The starting design is a 71-residue minibinder modelled against the bacterial ribonuclease VapC. All structures and binding effects here are computed predictions, not experimental findings.

Target sequence: MIVIDSSAVVAILEREDDSALYARVIQDADDLTMSAVNAHECAVVLRRRRGPEGERILWLFLTDNGVQILPFDEEQARRASEAFGKYGKGIDAKARLNLADCAAYALAKSLSAPLLFKGDDFIHTDIEVAAR

Starting binder: DDLLEEVKERVDEYPESRGVLYFKTLLRMAELIKEEAEDDDDDDDDEKLEEYIKYIESVYEDFKKYAKENQ

Predicted structure:
Amino acid sequence: MIVIDSSAVVAILEREDDSALYARVIQDADDLTMSAVNAHECAVVLRRRRGPEGERILWLFLTDNGVQILPFDEEQARRASEAFGKYGKGIDAKARLNLADCAAYALAKSLSAPLLFKGDDFIHTDIEVAAR
Amino acid sequence: DDLLEEVKERVDEYPESRGVLYFKTLLRMAELIKEEAEDDDDDDDDEKLEEYIKYIESVYEDFKKYAKENQ
């Protein structure tokens, strides 16, 4: 089981550097999960970059890869708030997690699952990193 | 000679799986980018066409690796 951050999905669909590595992790994982907050973020990013058809392709990507979108309920909100207090932008100079990053963190911690992401947002946290 | 159609045909030779559906989604994105390049006739046309070419070439390279591993 892995949790997917928005950054990895956007990297794949936009063919950013190292997108093949993220694709390999997704193809090898038994269970794929994503916070509803991150799914919404992906949809907005693709709509802004590629219009309504880009957003439709984002939703098809998640469905076709069997990504389970999990609700962002009160428990997740409380976990995300705690993560922000430890690693949030304006609180931790190195981690600097934003709102959506904290949602991905909260889900990964609640599932005891590694997180798949691009970039340096999570490397200064205690999150388990999905294989790269 | 259209690389997008060639890759679509090769992907369709494989039984449906999560791996194959992944490439089909990327091919839909490549088609969208190609259509945007074809509908524009100003300076952005050259940049959008170059973006499309880079995109489909990147997808094709990944698919060749996938095909080799799944012979």

The binder's second helix lies across the target's Ile12, Leu13, Ala23, Ile57 and Phe61. Near one end, binder Arg18 hydrogen-bonds to the target backbone at Ile26 and Ala29; near the other, binder Glu36 forms a salt bridge with target Arg50. The third helix gathers Tyr55, Ser58, Val59 and Asp62 around target Arg15. Each candidate mutates the binder and is compared with the baseline, the best design so far.

Q: Could D62Y give the binder a tighter predicted hold on the target?

A: No, the modelled hold is looser, so the baseline stays. Binder Asp62 forms a salt bridge with target Arg15, whereas tyrosine rests against target Ala20. The bulky ring may be a poor fit beside the arginine.

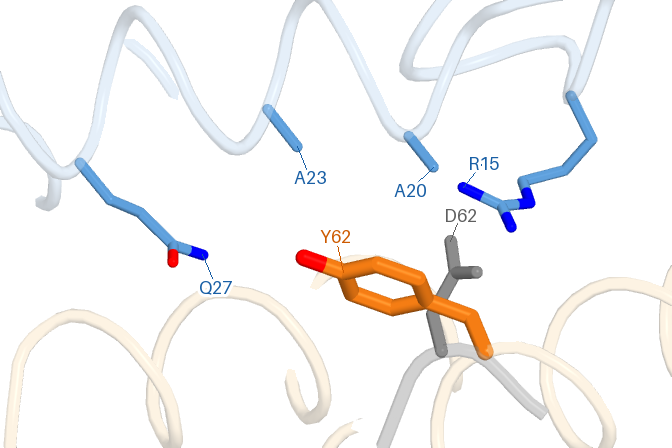
D62Y near target Arg15, Ala20, Ala23 and Gln27, with the old side chain gray, the new one orange and target residues blue. Each close-up shows one of several predicted models, with close polar atoms joined by dashes; a bond that most other predictions lack is treated as absent in the text.

Q: Does R18Y/S58Y sacrifice predicted binding strength?

A: Yes, a great deal in the model, and the candidate is dropped. It has no reliable placement on the target. Binder Arg18 normally hydrogen-bonds to the target backbone, and Ser58 to target Arg15. Either tyrosine could disrupt those bonds.

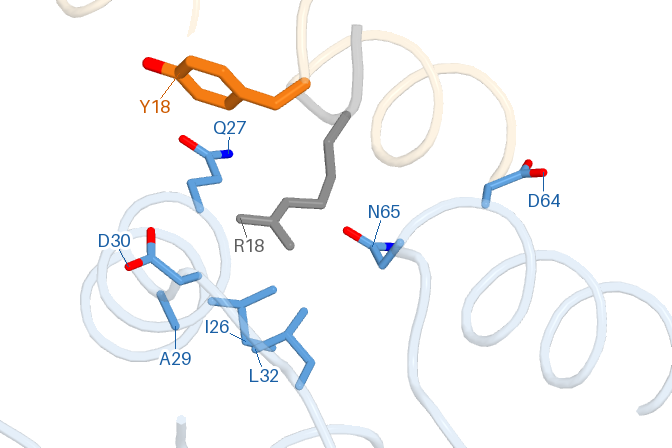
R18Y, overlaid on the earlier pose, near target Ile26, Ala29 and Asn65.

Q: Would R18F/R28M be expected to mature affinity?

A: No, predicted affinity erodes sharply, and the baseline stands. The binding geometry becomes uncertain. Phenylalanine's ring cannot supply the hydrogen bonds of binder Arg18, and methionine cannot replace the salt bridge from binder Arg28 to target Asp64. Their separate costs are unknown.

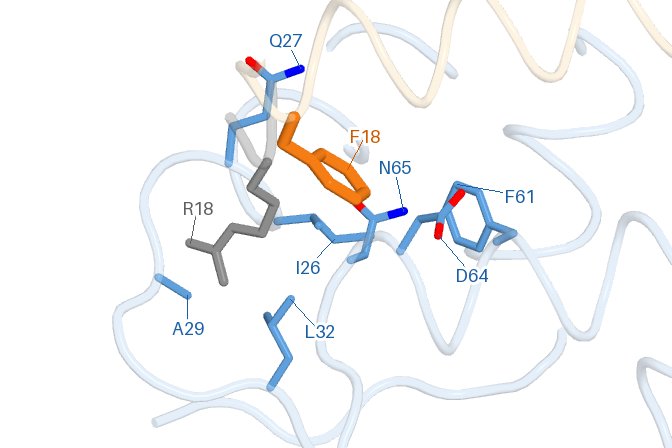
R18F, overlaid on the earlier pose, near target Ile26, Ala29 and Phe61.

Q: How would D62N change the modelled interaction?

A: It likely wouldn't change the predicted strength, and it is not adopted. Asparagine only grazes target Arg15 and Ala20, and binder Tyr22 and Leu26 lose contacts with Arg15 too. Since the Asp62 salt bridge appears dispensable, the earlier tyrosine probably suffered from its size or shape.

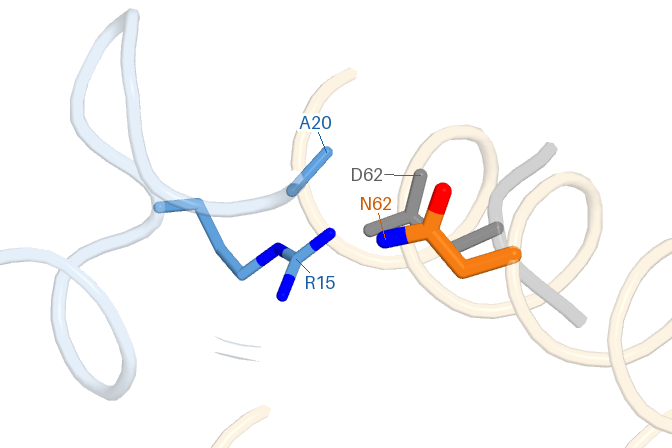
D62N beside target Arg15 and Ala20.

Q: I'm curious: does R28I/E36D leave the target more firmly bound in the model?

A: No, far less firmly by prediction, so neither mutation is kept. No dependable pose emerges. In the baseline, binder Arg28 pairs with target Asp64 and binder Glu36 with target Arg50. Isoleucine removes a charge and aspartate shortens a reach, but the pair does not reveal which matters.

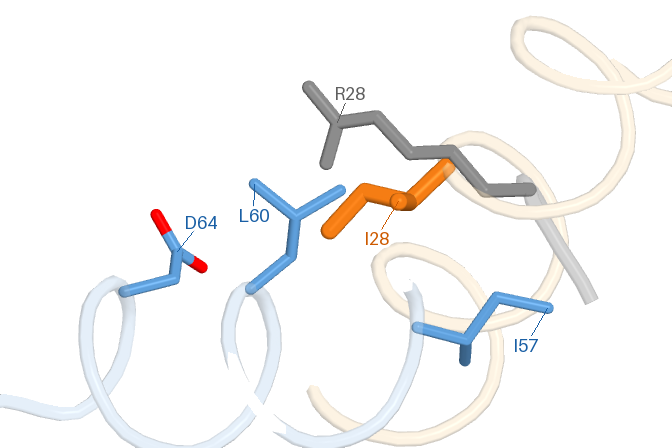
R28I near target Ile57, Leu60 and Asp64.

Q: Is the binder predicted to be worse after R18W/Y66F?

A: Yes, much worse in the model, and the baseline remains. The candidate fails to settle on the target. Binder Tyr66 has no steady target contact to lose, so suspicion falls on tryptophan replacing Arg18, though an effect on the binder's fold is possible.

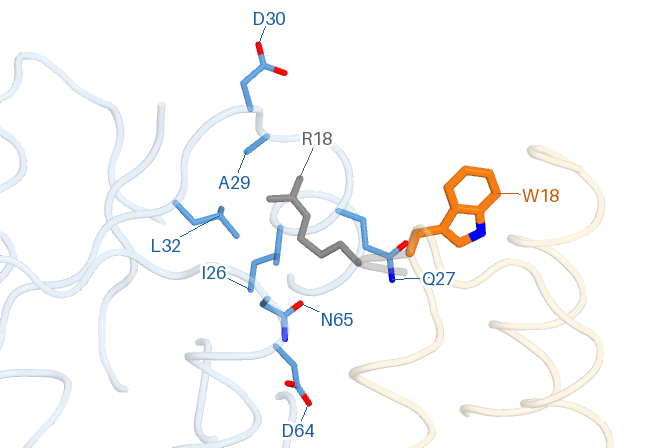
R18W, overlaid on the earlier pose, near target Ile26, Ala29 and Asp30.

Q: Could R18W/R28Q tighten the computed hold?

A: No, it is predicted to be far looser, and the pair is discarded. Its placement is unresolved. Glutamine removes the charge that binder Arg28 offers target Asp64, and every candidate so far with a ring at binder position 18 has fared badly, suggesting that the target backbone there favors a flexible hydrogen-bond donor.

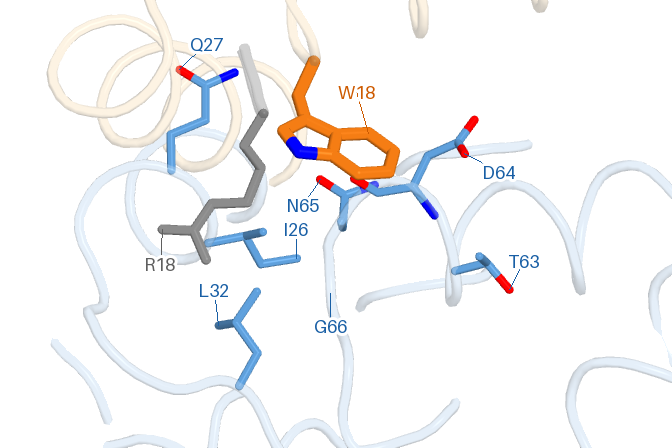
R18W, overlaid on the earlier pose, near target Ile26, Gln27 and Asp64.

Q: Does R28Y/M29D give up predicted strength?

A: Yes, the computed loss is large, and the baseline is unchanged. There is no trustworthy pose to inspect. Binder Arg28 and Met29 both lean on target Ile57, and Met29 also on Arg50. A short, charged aspartate probably covers that surface poorly, although the tyrosine may contribute.

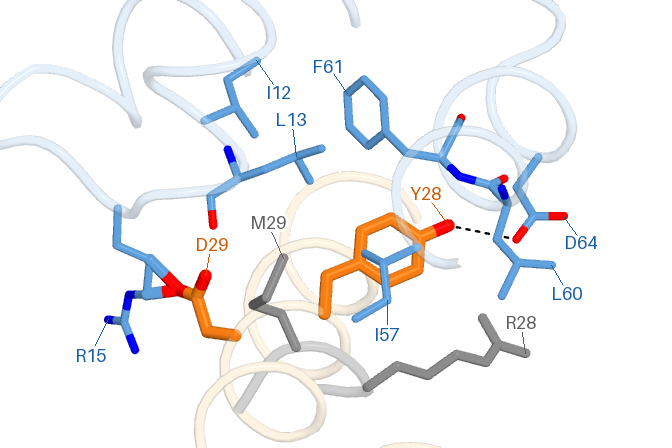
R28Y/M29D near target Leu13, Ile57, Phe61 and Asp64.

Q: Would E51R/V59P count as affinity maturation in the model?

A: No, predicted affinity falls steeply, and the candidate is set aside without a credible pose. Binder Glu51 sits near the like-charged target Glu14 but pairs with target Arg50, which arginine could repel. Proline may also distort the third helix where binder Val59 meets target Arg15.

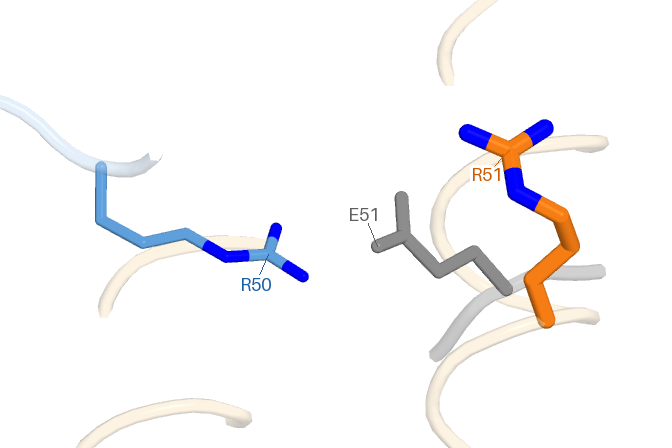
E51R, overlaid on the earlier pose, beside target Arg50.

Q: How would I33L affect the predicted interaction?

A: It would weaken it greatly in the model, so isoleucine stays. Binder Ile33 lies against target Arg50, and with leucine the whole pose becomes doubtful. Side-chain branching may matter, but the contacts do not explain so large an effect.

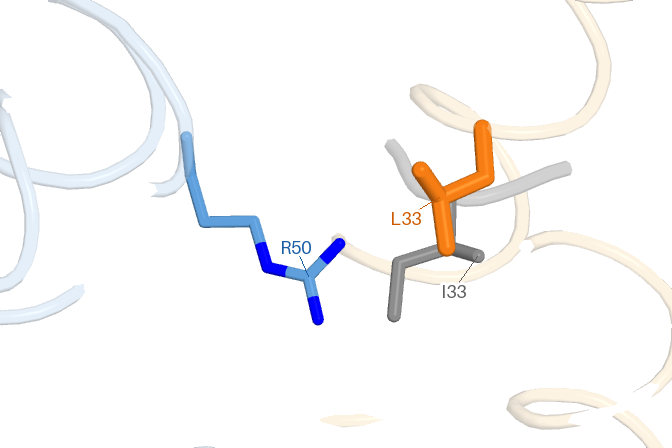
I33L, overlaid on the earlier pose, beside target Arg50.

Q: Does L26Q leave the target more firmly bound than the baseline does, by prediction?

A: Yes, more firmly in the model, and it becomes the baseline. Binder Leu26 makes nonpolar contacts with target Ile12, Leu13 and Arg15. Glutamine still lies against Arg15 but adds hydrogen bonds to it and to the Ile12 backbone. Satisfying these polar groups plausibly explains the gain, even though binder Arg28 loses its salt bridge to target Asp64.

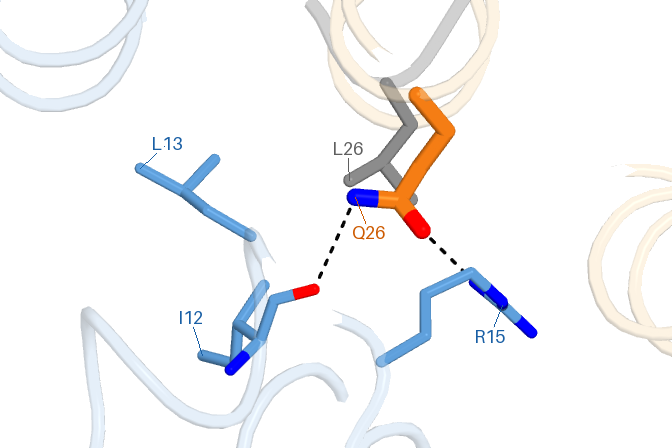
L26Q beside target Ile12, Leu13 and Arg15.

Q: Is the binder expected to be worse after Y22I/E36D?

A: No, it is predicted to bind better, and both mutations carry forward. Binder position 22 gives up a hydrogen bond to target Arg15, keeps touching Ala23 and now meets Phe61. Binder Asp36 loses the salt bridge to target Arg50, while binder Arg18 gains a hydrogen bond to the target Asp30 backbone. Isoleucine's nonpolar fit is a plausible cause, though neither mutation is tested alone.

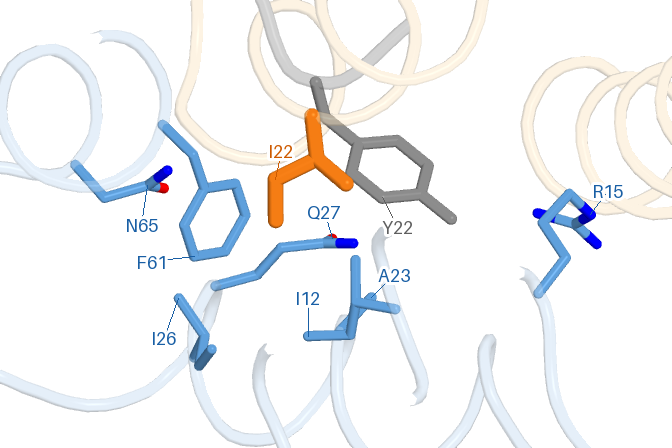
Y22I near target Arg15, Ala23, Ile26 and Phe61.

Q: Could G19M/L21N give a tighter modelled hold?

A: Yes, the predicted hold is tighter, making this the new baseline. Binder Gly19 only brushes target Gln27, whereas methionine spreads over Ala23, Arg24 and Gln27, and its backbone hydrogen-bonds to Gln27. Binder Asn21 keeps leucine's contact with target Asp64 and adds a hydrogen bond to its backbone. Either or both may help.

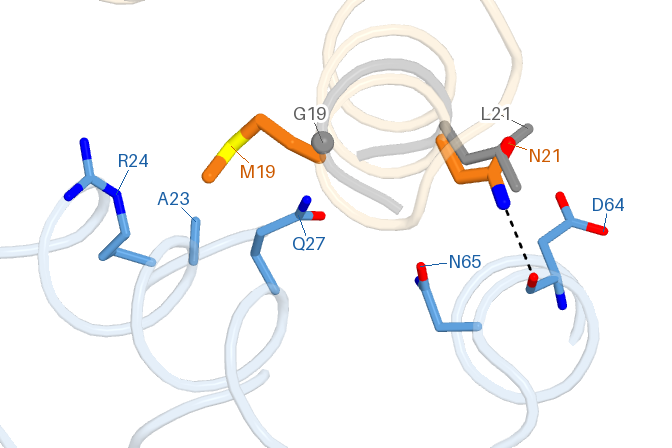
G19M/L21N near target Ala23, Arg24, Gln27 and Asp64.

Q: Does R10E/R18K sacrifice computed strength?

A: Yes, predicted strength drops, and the pair is not kept. Binder Arg18 now hydrogen-bonds to the target backbone at Ile26, Ala29 and Asp30; lysine retains the Ala29 bond but loses the others. Binder Met19 and Asn21 lose hydrogen bonds too. Position 10, in the binder's first helix, has no steady target contact either way, but its charge reversal could act indirectly.

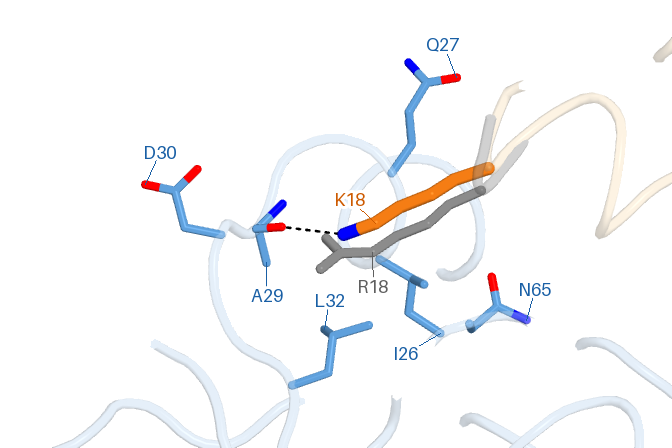
R18K near target Ile26, Gln27, Ala29 and Asp30.

Q: Would R18E be predicted to mature affinity?

A: No, modelled affinity erodes severely, so arginine stays. Glutamate makes only glancing contact with target Ile26, Gln27 and Asn65, and binder Met19 loses contact with target Arg24. A carboxylate cannot donate hydrogen bonds to backbone carbonyls and probably repels them.

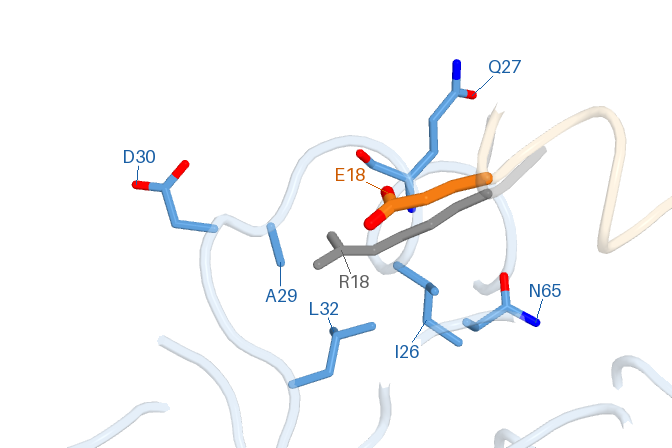
R18E near target Ile26, Gln27, Ala29 and Asn65.

Q: How would R18K/R28L change the computed interaction?

A: Predicted binding is about the same, and the baseline is retained. Here binder Lys18 hydrogen-bonds to the target backbone at Ile26, Gln27 and Ala29. Binder Leu28 preserves the contact with target Ile57, and binder Thr25 gains one with target Leu60. Lysine can apparently serve in this setting, although leucine might be offsetting a cost.

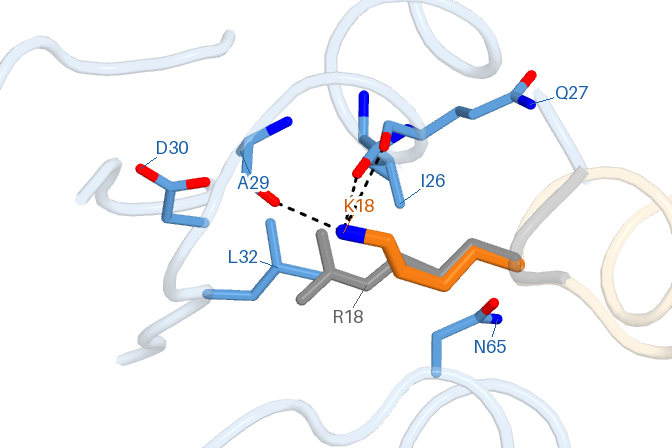
R18K near target Ile26, Gln27, Ala29 and Asn65.

Q: I'm curious whether R18F leaves the target more firmly bound in the model.

A: No, the predicted grip is far weaker, and the mutation is dropped. Phenylalanine still touches target Ile26, Gln27 and Asn65, but arginine's hydrogen bonds vanish, as do those of binder Met19 and Asn21. This single mutation suggests that filling the space cannot replace bonding to the backbone.

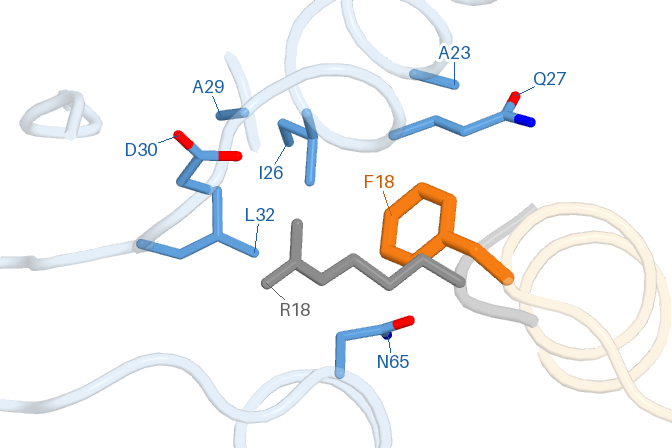
R18F near target Ile26, Gln27, Ala29 and Asn65.

Q: Is the binder predicted to be worse after Q26F/L32F?

A: Yes, far worse in the model, and the baseline holds. Binder Phe26 touches target Ile12 and Arg15 without glutamine's hydrogen bonds. Binder Phe32 keeps leucine's contact with target Glu53 but trades Ile57 for Arg50. Binder Arg18 and Met19 also lose hydrogen bonds to target Gln27, so the added bulk may shift the helix.

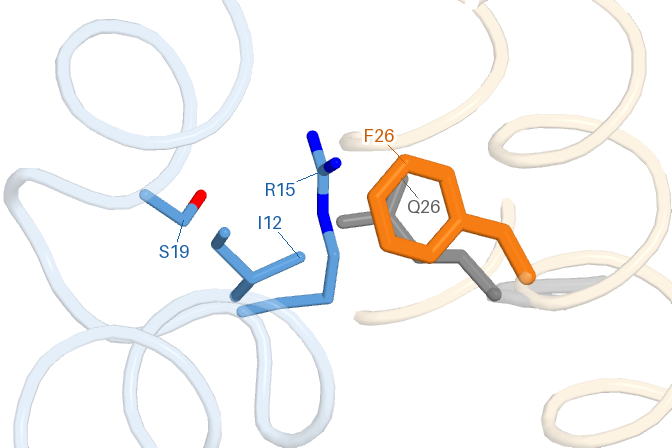
Q26F near target Ile12, Arg15 and Ser19.

The best design overall carries G19M/L21N/Y22I/L26Q/E36D. It is predicted to bind far better than the start, with a confidently modelled interface.

Final binder: DDLLEEVKERVDEYPESRMVNIFKTQLRMAELIKEDAEDDDDDDDDEKLEEYIKYIESVYEDFKKYAKENQ

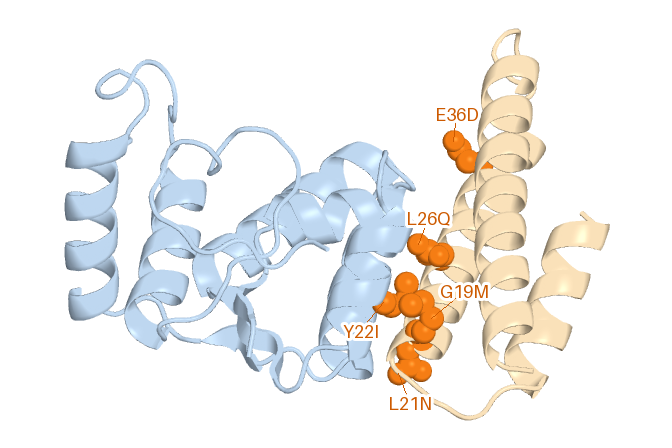
The final complex, with the target pale blue, the binder pale orange and side chains that differ from the start as orange spheres.

The predictions favor a binder whose second helix reaches the target's exposed backbone. Binder position 18 needs a long, positive hydrogen-bond donor for the target loop around Ala29: arginine, or in some settings lysine. Glutamine at binder position 26 suits the target Ile12 backbone and Arg15. Binder Asn21 at target Asp64, Met19 over target Ala23, Arg24 and Gln27, and Ile22 against target Ala23, Ile26 and Phe61 all belong to favored pairs of mutations.

The models also favor keeping binder Met29, Leu32 and Ile33 against the target surface around Arg50 and Ile57, and the third helix around target Arg15. The salt bridges from binder positions 28, 36 and 62 appear dispensable. The clearest things to avoid are an aromatic or acidic residue at binder position 18, tyrosine at 62 and leucine at 33. Rings at 26, 32 or 58, aspartate at 29, arginine at 51 and proline at 59 are also suspect, though each appears only alongside another mutation.